# A minibinder against 2-oxo-4-hydroxy-4-carboxy-5-ureidoimidazoline decarboxylase

Target sequence: MTAVKTSLELDDQALNKICTSQKWVALVKEKMPFADADALKSAAIAAFTELEEQDWLEAFAGHPMIGDISTLQKKYAQGKSLSEKEQGGVKGASDDTLQQLLSLNKEYVEKFGFIFIVCATNKSADEMLTMLKARINRTREQELQQAAIEQQKISQIRMEAYL

Starting binder, 76 residues: QDSEESRRRRQRILEILIKFLGEQGYDVNAIIFAAIILALDKKGKLTEKEFEELMEEFAEKFLDEDEREKFRKLLQ

Predicted complex (target, then binder):
Amino acid sequence: MTAVKTSLELDDQALNKICTSQKWVALVKEKMPFADADALKSAAIAAFTELEEQDWLEAFAGHPMIGDISTLQKKYAQGKSLSEKEQGGVKGASDDTLQQLLSLNKEYVEKFGFIFIVCATNKSADEMLTMLKARINRTREQELQQAAIEQQKISQIRMEAYL
Amino acid sequence: QDSEESRRRRQRILEILIKFLGEQGYDVNAIIFAAIILALDKKGKLTEKEFEELMEEFAEKFLDEDEREKFRKLLQ
Repeated sequence: MTAVKTSLELDDQALNKICTSQKWVALVKEKMPFADADALKSAAIAAFTELEEQDWLEAFAGHPMIGDISTLQKKYAQGKSLSEKEQGGVKGASDDTLQQLLSLNKEYVEKFGFIFIVCATNKSADEMLTMLKARINRTREQELQQAAIEQQKISQIRMEAYL
Repeated sequence: QDSEESRRRRQRILEILIKFLGEQGYDVNAIIFAAIILALDKKGKLTEKEFEELMEEFAEKFLDEDEREKFRKLLQ
């Protein structure tokens, strides 16, 4: 007789940390408990296929925005010369890169109505700027699809913390 | 603003945080904000108090207590 080991369960806090779409959370909860990590991952993938635009927007809204911290950021960045750049610093590309990321991130939200989402694992600031420059010139429908792809990558990584 | 050793230590902590954020699947906004703090501090644009205030704001907005604990373990 084989002993039955406790299967994998995640509470609401864990599920919401992985993805803040309430439809996604409900669909994954319906399939708990999971026999193993592969079962959880399969359920997560299946749940993503059920999401509609409003569910994706809810998932995207779970990511912190630079604008959400903007009061403190404005307090320190505007009080320093970083954003005004009276002289080109020898600092070079990374300083200019961060300034462009700030500016284009704000422009992206104004254009599309949701934040720029990219799975940042193993990406440099220069790579992220290159991606943002390319993506800001696309249609909103293209960016909804891309953001959904990136959300799924992020959620896969976040699930690993619970396995 | 304090000793050079103290400034270098806090910058090392922030470099570890940025790596931790990438490993935990945090989105680009958290990583960009942390990178901005690091860049400002490396350029000497932040006092220790300003650095601590920005890090507290970052932690309050991006890290819960469990995540702060994991970060402390990474520093050990």

The site on the decarboxylase combined helices and loops. Binder helix 2 lay along a hydrophobic surface that included target Ile66, Leu98, Leu102 and Met128. The preceding binder loop met target His63, helix 3 covered target Ile69 and Leu72, and acidic residues farther along reached target Lys17.

All structures and binding effects here came from computation, not measurement. Each design was made by mutating the best binder so far, the incumbent, and was compared with it.

## The helical face and its polar edges

The first design changed leucine 54 to phenylalanine in helix 3, where leucine touched target Leu72 and Tyr76. The predicted effect on binding was neutral, so the incumbent stayed. The ring met target Thr71, Leu72 and Lys75, apparently an even trade.

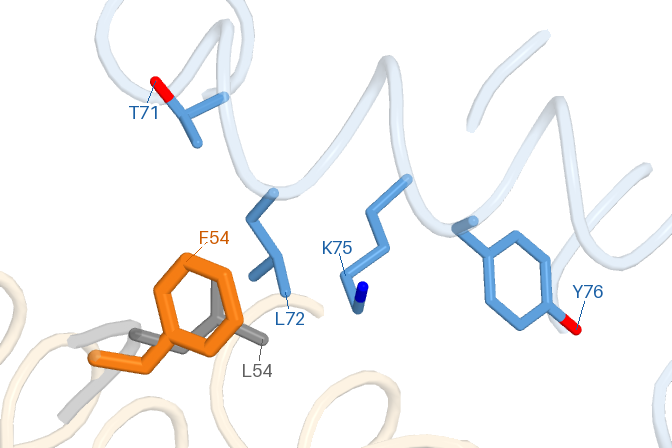
Leucine 54 (gray) to phenylalanine (orange), with target Thr71, Leu72, Lys75 and Tyr76 in blue. Only one of the repeated predictions is pictured each time, with dashes for its possible hydrogen bonds; the discussion ignores those that don't recur across predictions.

Mutating aspartate 64 to glutamate lengthened a loop residue salt-bridged to target Lys17. The computed verdict was steady binding, and aspartate stayed. Glutamate only grazed that lysine, suggesting that the bridge contributed little.

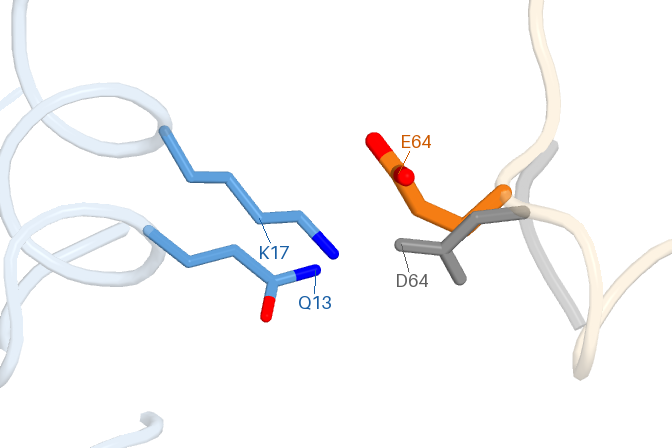
Aspartate 64 to glutamate, near target Gln13 and Lys17.

In helix 2, alanine 39 to methionine enlarged a residue that scarcely reached target Leu98. With this mutation, binding was predicted to stay flat, and it was dropped. Methionine touched target Tyr76, Asp95 and Leu98, but the binder shifted, perhaps offsetting the added packing.

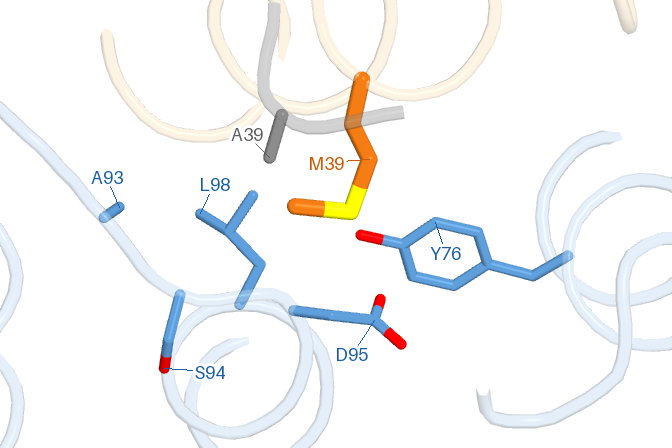
Alanine 39 to methionine, near target Tyr76, Asp95 and Leu98.

Glutamate 53 to arginine reversed the charge of a helix 3 residue hydrogen-bonded to target Tyr76. Modelled affinity was maintained, and the incumbent stood. Arginine found no lasting partner, so that bond seemed dispensable.

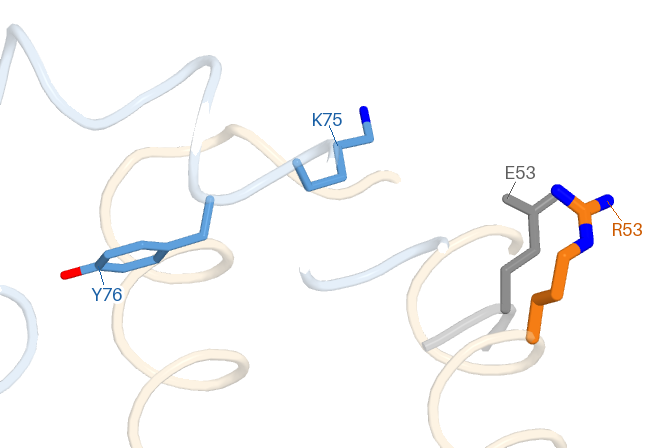
Glutamate 53 to arginine, near target Lys75 and Tyr76.

## The loop before helix 2 and the helices beyond

Aspartate 27 to glutamate extended a loop residue that touched and hydrogen-bonded to target His63. The binder was predicted to be neither tighter nor looser, and aspartate stayed. Glutamate kept the contact without the hydrogen bond, which probably mattered little.

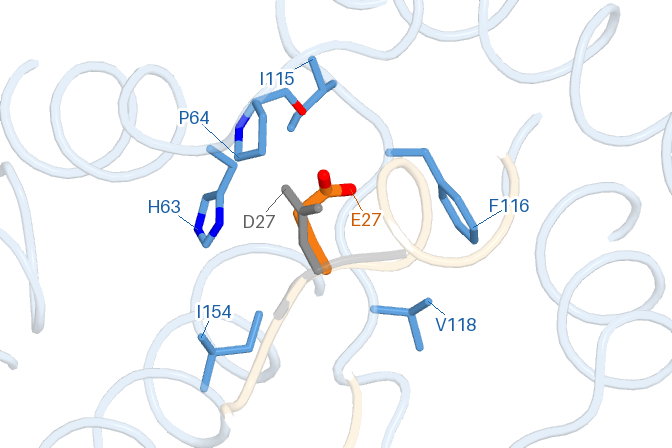
Aspartate 27 to glutamate, near target His63, Phe116 and Val118.

The next design paired phenylalanine 33 to threonine in helix 2 with glutamate 67 to alanine in helix 4. The ring had rested on target Ile69, and the glutamate had salt-bridged to target Lys17. The joint computed effect was neutral, and neither was kept. Threonine only brushed the target, while alanine made no stable contact. Both old contacts may have been expendable, or opposing effects may have cancelled.

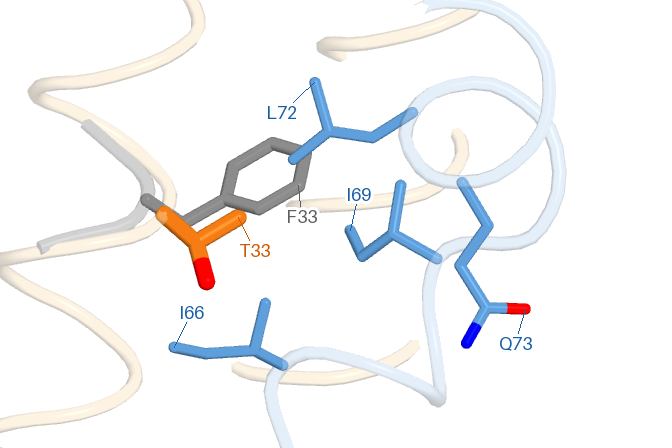
Phenylalanine 33 to threonine, near target Ile66, Ile69 and Leu72.

Aspartate 27 to asparagine removed the charge beside target His63. The verdict was greatly improved predicted binding, and this became the incumbent. Asparagine lay against target His63 and Ile117 and hydrogen-bonded to the backbone of target Phe116 and Val118. Binder Tyr26 also gained a backbone hydrogen bond with target Ala120. An amide can donate hydrogen bonds as well as accept them, which likely let asparagine pair with this backbone as neither carboxylate could.

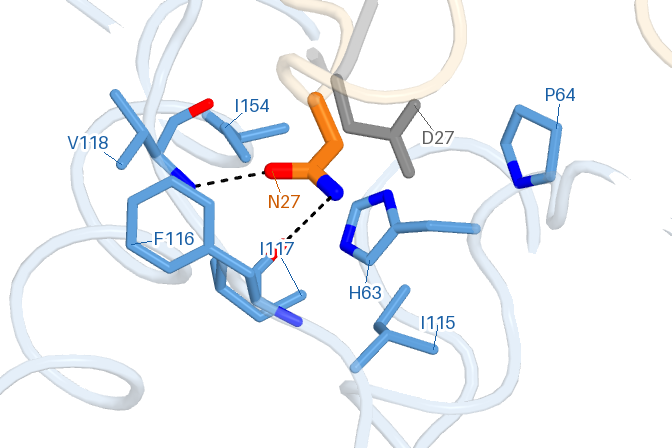
Aspartate 27 to asparagine, near target His63, Phe116, Ile117 and Val118.

Leucine 54 to asparagine put a polar group where leucine now touched target Thr71 and Leu72. With this change, binding was expected to stay level, and leucine remained. Asparagine kept only the threonine contact. Since phenylalanine had also been tolerated, the position appeared undemanding.

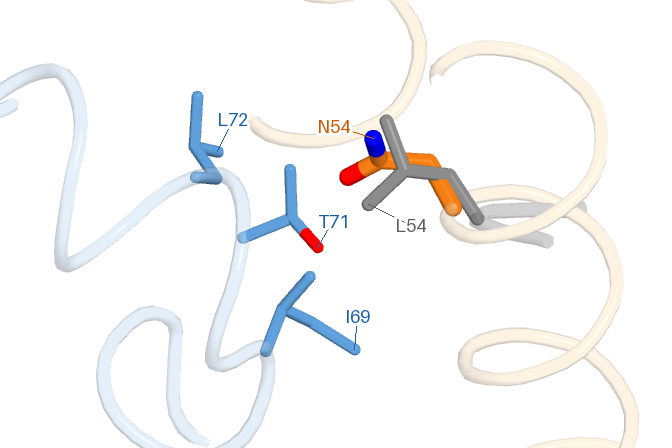
Leucine 54 to asparagine, near target Ile69, Thr71 and Leu72.

## Where the binder helices meet the target loops

Asparagine 29 to glutamine lengthened a helix 2 residue hydrogen-bonded to the backbone of target Pro64. Predicted affinity decreased relative to the incumbent, which stayed. Glutamine touched target Met65 and hydrogen-bonded to target Asn105 and the backbone of target Ile66 and Phe116. These added bonds did not explain the decline, though the longer side chain may have fitted less comfortably.

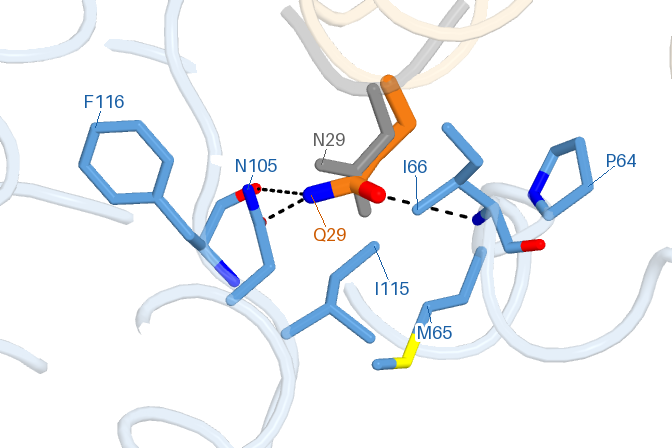
Asparagine 29 to glutamine, near target Pro64, Ile66, Asn105 and Phe116.

Phenylalanine 62 to isoleucine replaced a helix 3 ring lying against target Pro64, Asp68 and Ile69. The modelled binder was no tighter or looser, so phenylalanine stayed. Isoleucine still reached target Pro64 and Ile69, which apparently sufficed.

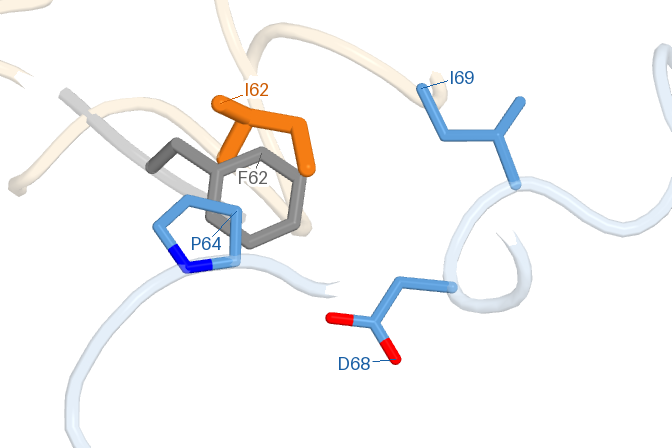
Phenylalanine 62 to isoleucine, near target Pro64, Asp68 and Ile69.

Asparagine 29 to methionine exchanged the amide bonded to target Pro64 for a hydrophobic side chain. The predicted effect was unfavorable for binding, and the mutation was dropped. Methionine leaned on target Asn105 instead. Both replacements were longer and lost the original backbone bond, suggesting that a short polar residue suited this spot.

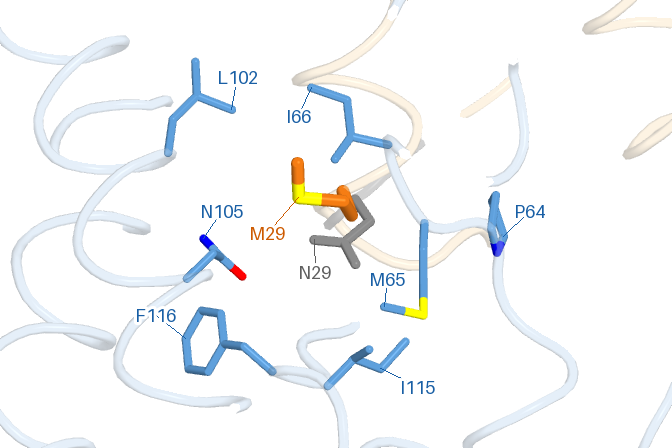
Asparagine 29 to methionine, near target Pro64 and Asn105.

Valine 28 to glutamate altered the start of helix 2, which touched target Phe116, Val118 and Met128. The computed verdict was much worse binding, and valine stayed. Glutamate preserved a backbone hydrogen bond with target Val118 but lost the contact with target Phe116, and binder Gly22 lost its bond to target Thr121. Placing a charge among hydrophobic side chains was probably costly.

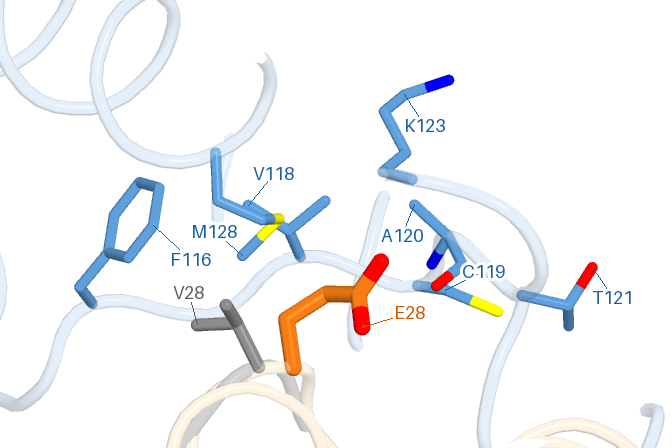
Valine 28 to glutamate, near target Phe116, Val118 and Met128.

Phenylalanine 33 to alanine removed a ring that now touched target Ile69 and Leu72. With this mutation, binding was predicted to go up, and the design became the incumbent. Alanine hardly reached the target, but binder Ile37 gained contact with target Leu72, and binder Phe62 with target Met65. Less bulk may have let neighbors settle closer. Threonine had brought no such gain, but it was larger, branched and tested alongside another mutation on an earlier incumbent.

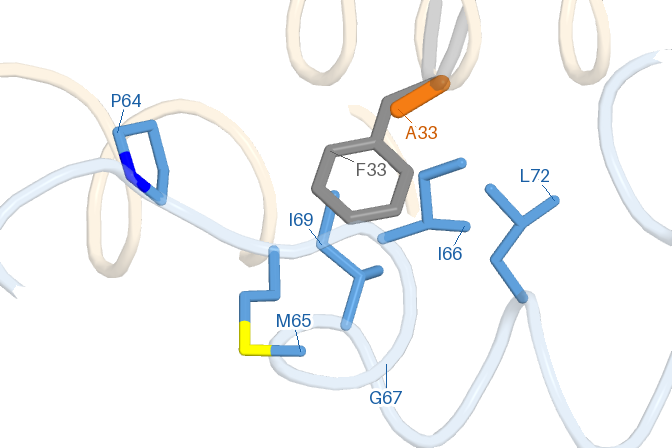
Phenylalanine 33 to alanine, near target Met65, Ile69 and Leu72.

## Around the junction of helices 1 and 2

Glutamate 23 to aspartate shortened a helix 1 residue that just brushed target Ile157. Computed affinity was maintained, and glutamate stayed. Aspartate was equally peripheral, which likely explained the indifference.

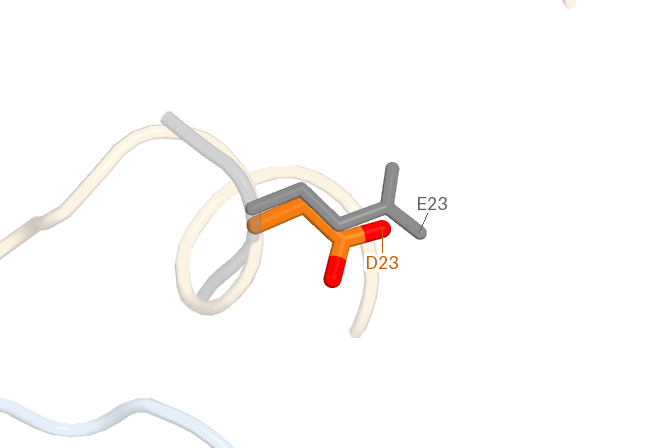
Glutamate 23 to aspartate, with no target residue close enough to draw.

Tyrosine 26 to histidine in the loop came with alanine 35 to leucine in helix 2. Tyrosine had touched target Pro64 and hydrogen-bonded to target Lys17 and Ala120, while alanine had touched target Leu98. The pair was predicted to make a tighter binder, and both were carried forward. Histidine kept only the backbone bond to target Ala120, and leucine reached target Gly92 as well as Leu98. Fuller packing was a plausible reason, but neither mutation was tested alone.

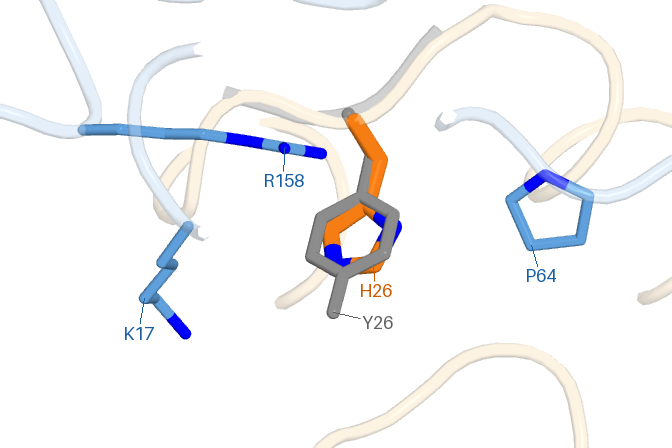
Tyrosine 26 to histidine, near target Lys17, Pro64 and Arg158.

Asparagine 27 to glutamate was combined with phenylalanine 62 to tyrosine. The amide had bonded to the backbone of target Phe116 and Val118, and the ring had touched target Pro64 and Ile69. The predicted effect on binding was unfavorable, and neither was kept. Glutamate touched target His63 and Ile154 but lacked those backbone bonds, while tyrosine retained the ring's contacts and bonded to the backbone of target Met65. Losing the amide was the likelier cause, although the pairing left this unproven.

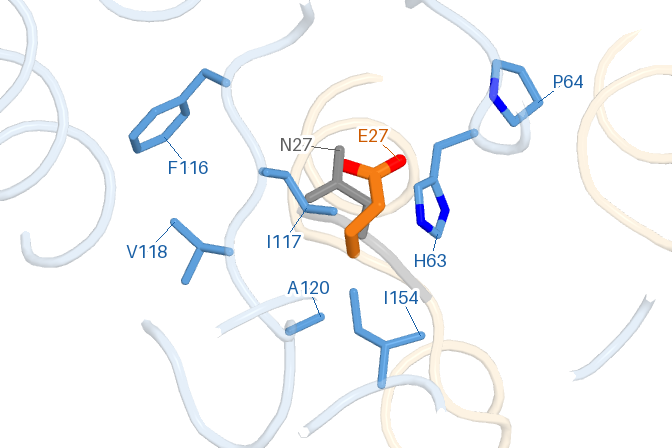
Asparagine 27 to glutamate, near target His63, Phe116, Val118 and Ile154.

## The whole interface

The best design carried tyrosine 26 to histidine, aspartate 27 to asparagine, phenylalanine 33 to alanine and alanine 35 to leucine. Its predicted binding was far better than that of the starting binder, and its interface was modelled with confidence.

Best sequence: QDSEESRRRRQRILEILIKFLGEQGHNVNAIIAALIILALDKKGKLTEKEFEELMEEFAEKFLDEDEREKFRKLLQ

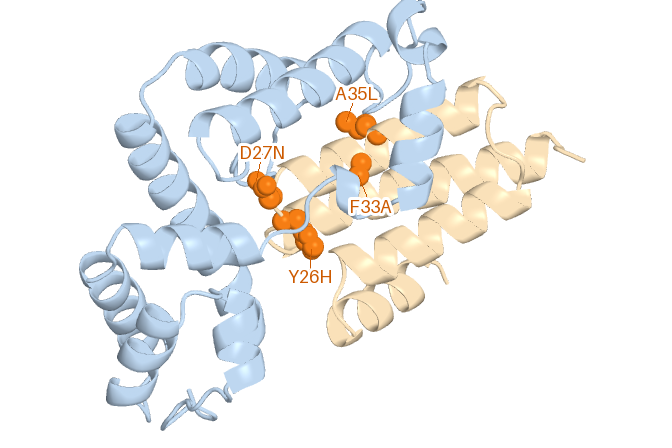
The final complex, with the target pale blue, the binder pale orange and the mutated side chains as orange spheres.

The predictions favored, above all, a close match to the target loop from Phe116 to Ala120 and its surroundings. On the binder, that meant an amide at 27 to pair with the target backbone, hydrophobic valine at 28 and short, polar asparagine at 29. Along helix 2, binder Ile31, Ile32, Ile36 and Ile37 supplied hydrophobic packing, and the predictions preferred a small residue at 33, plus leucine at 35 together with histidine at 26.

Binder positions 23, 39, 53, 54, 62 and 64 tolerated the single mutations tried. What the predictions argued against was an acidic side chain at 27 or 28, a longer one at 29 and a bulky ring at 33.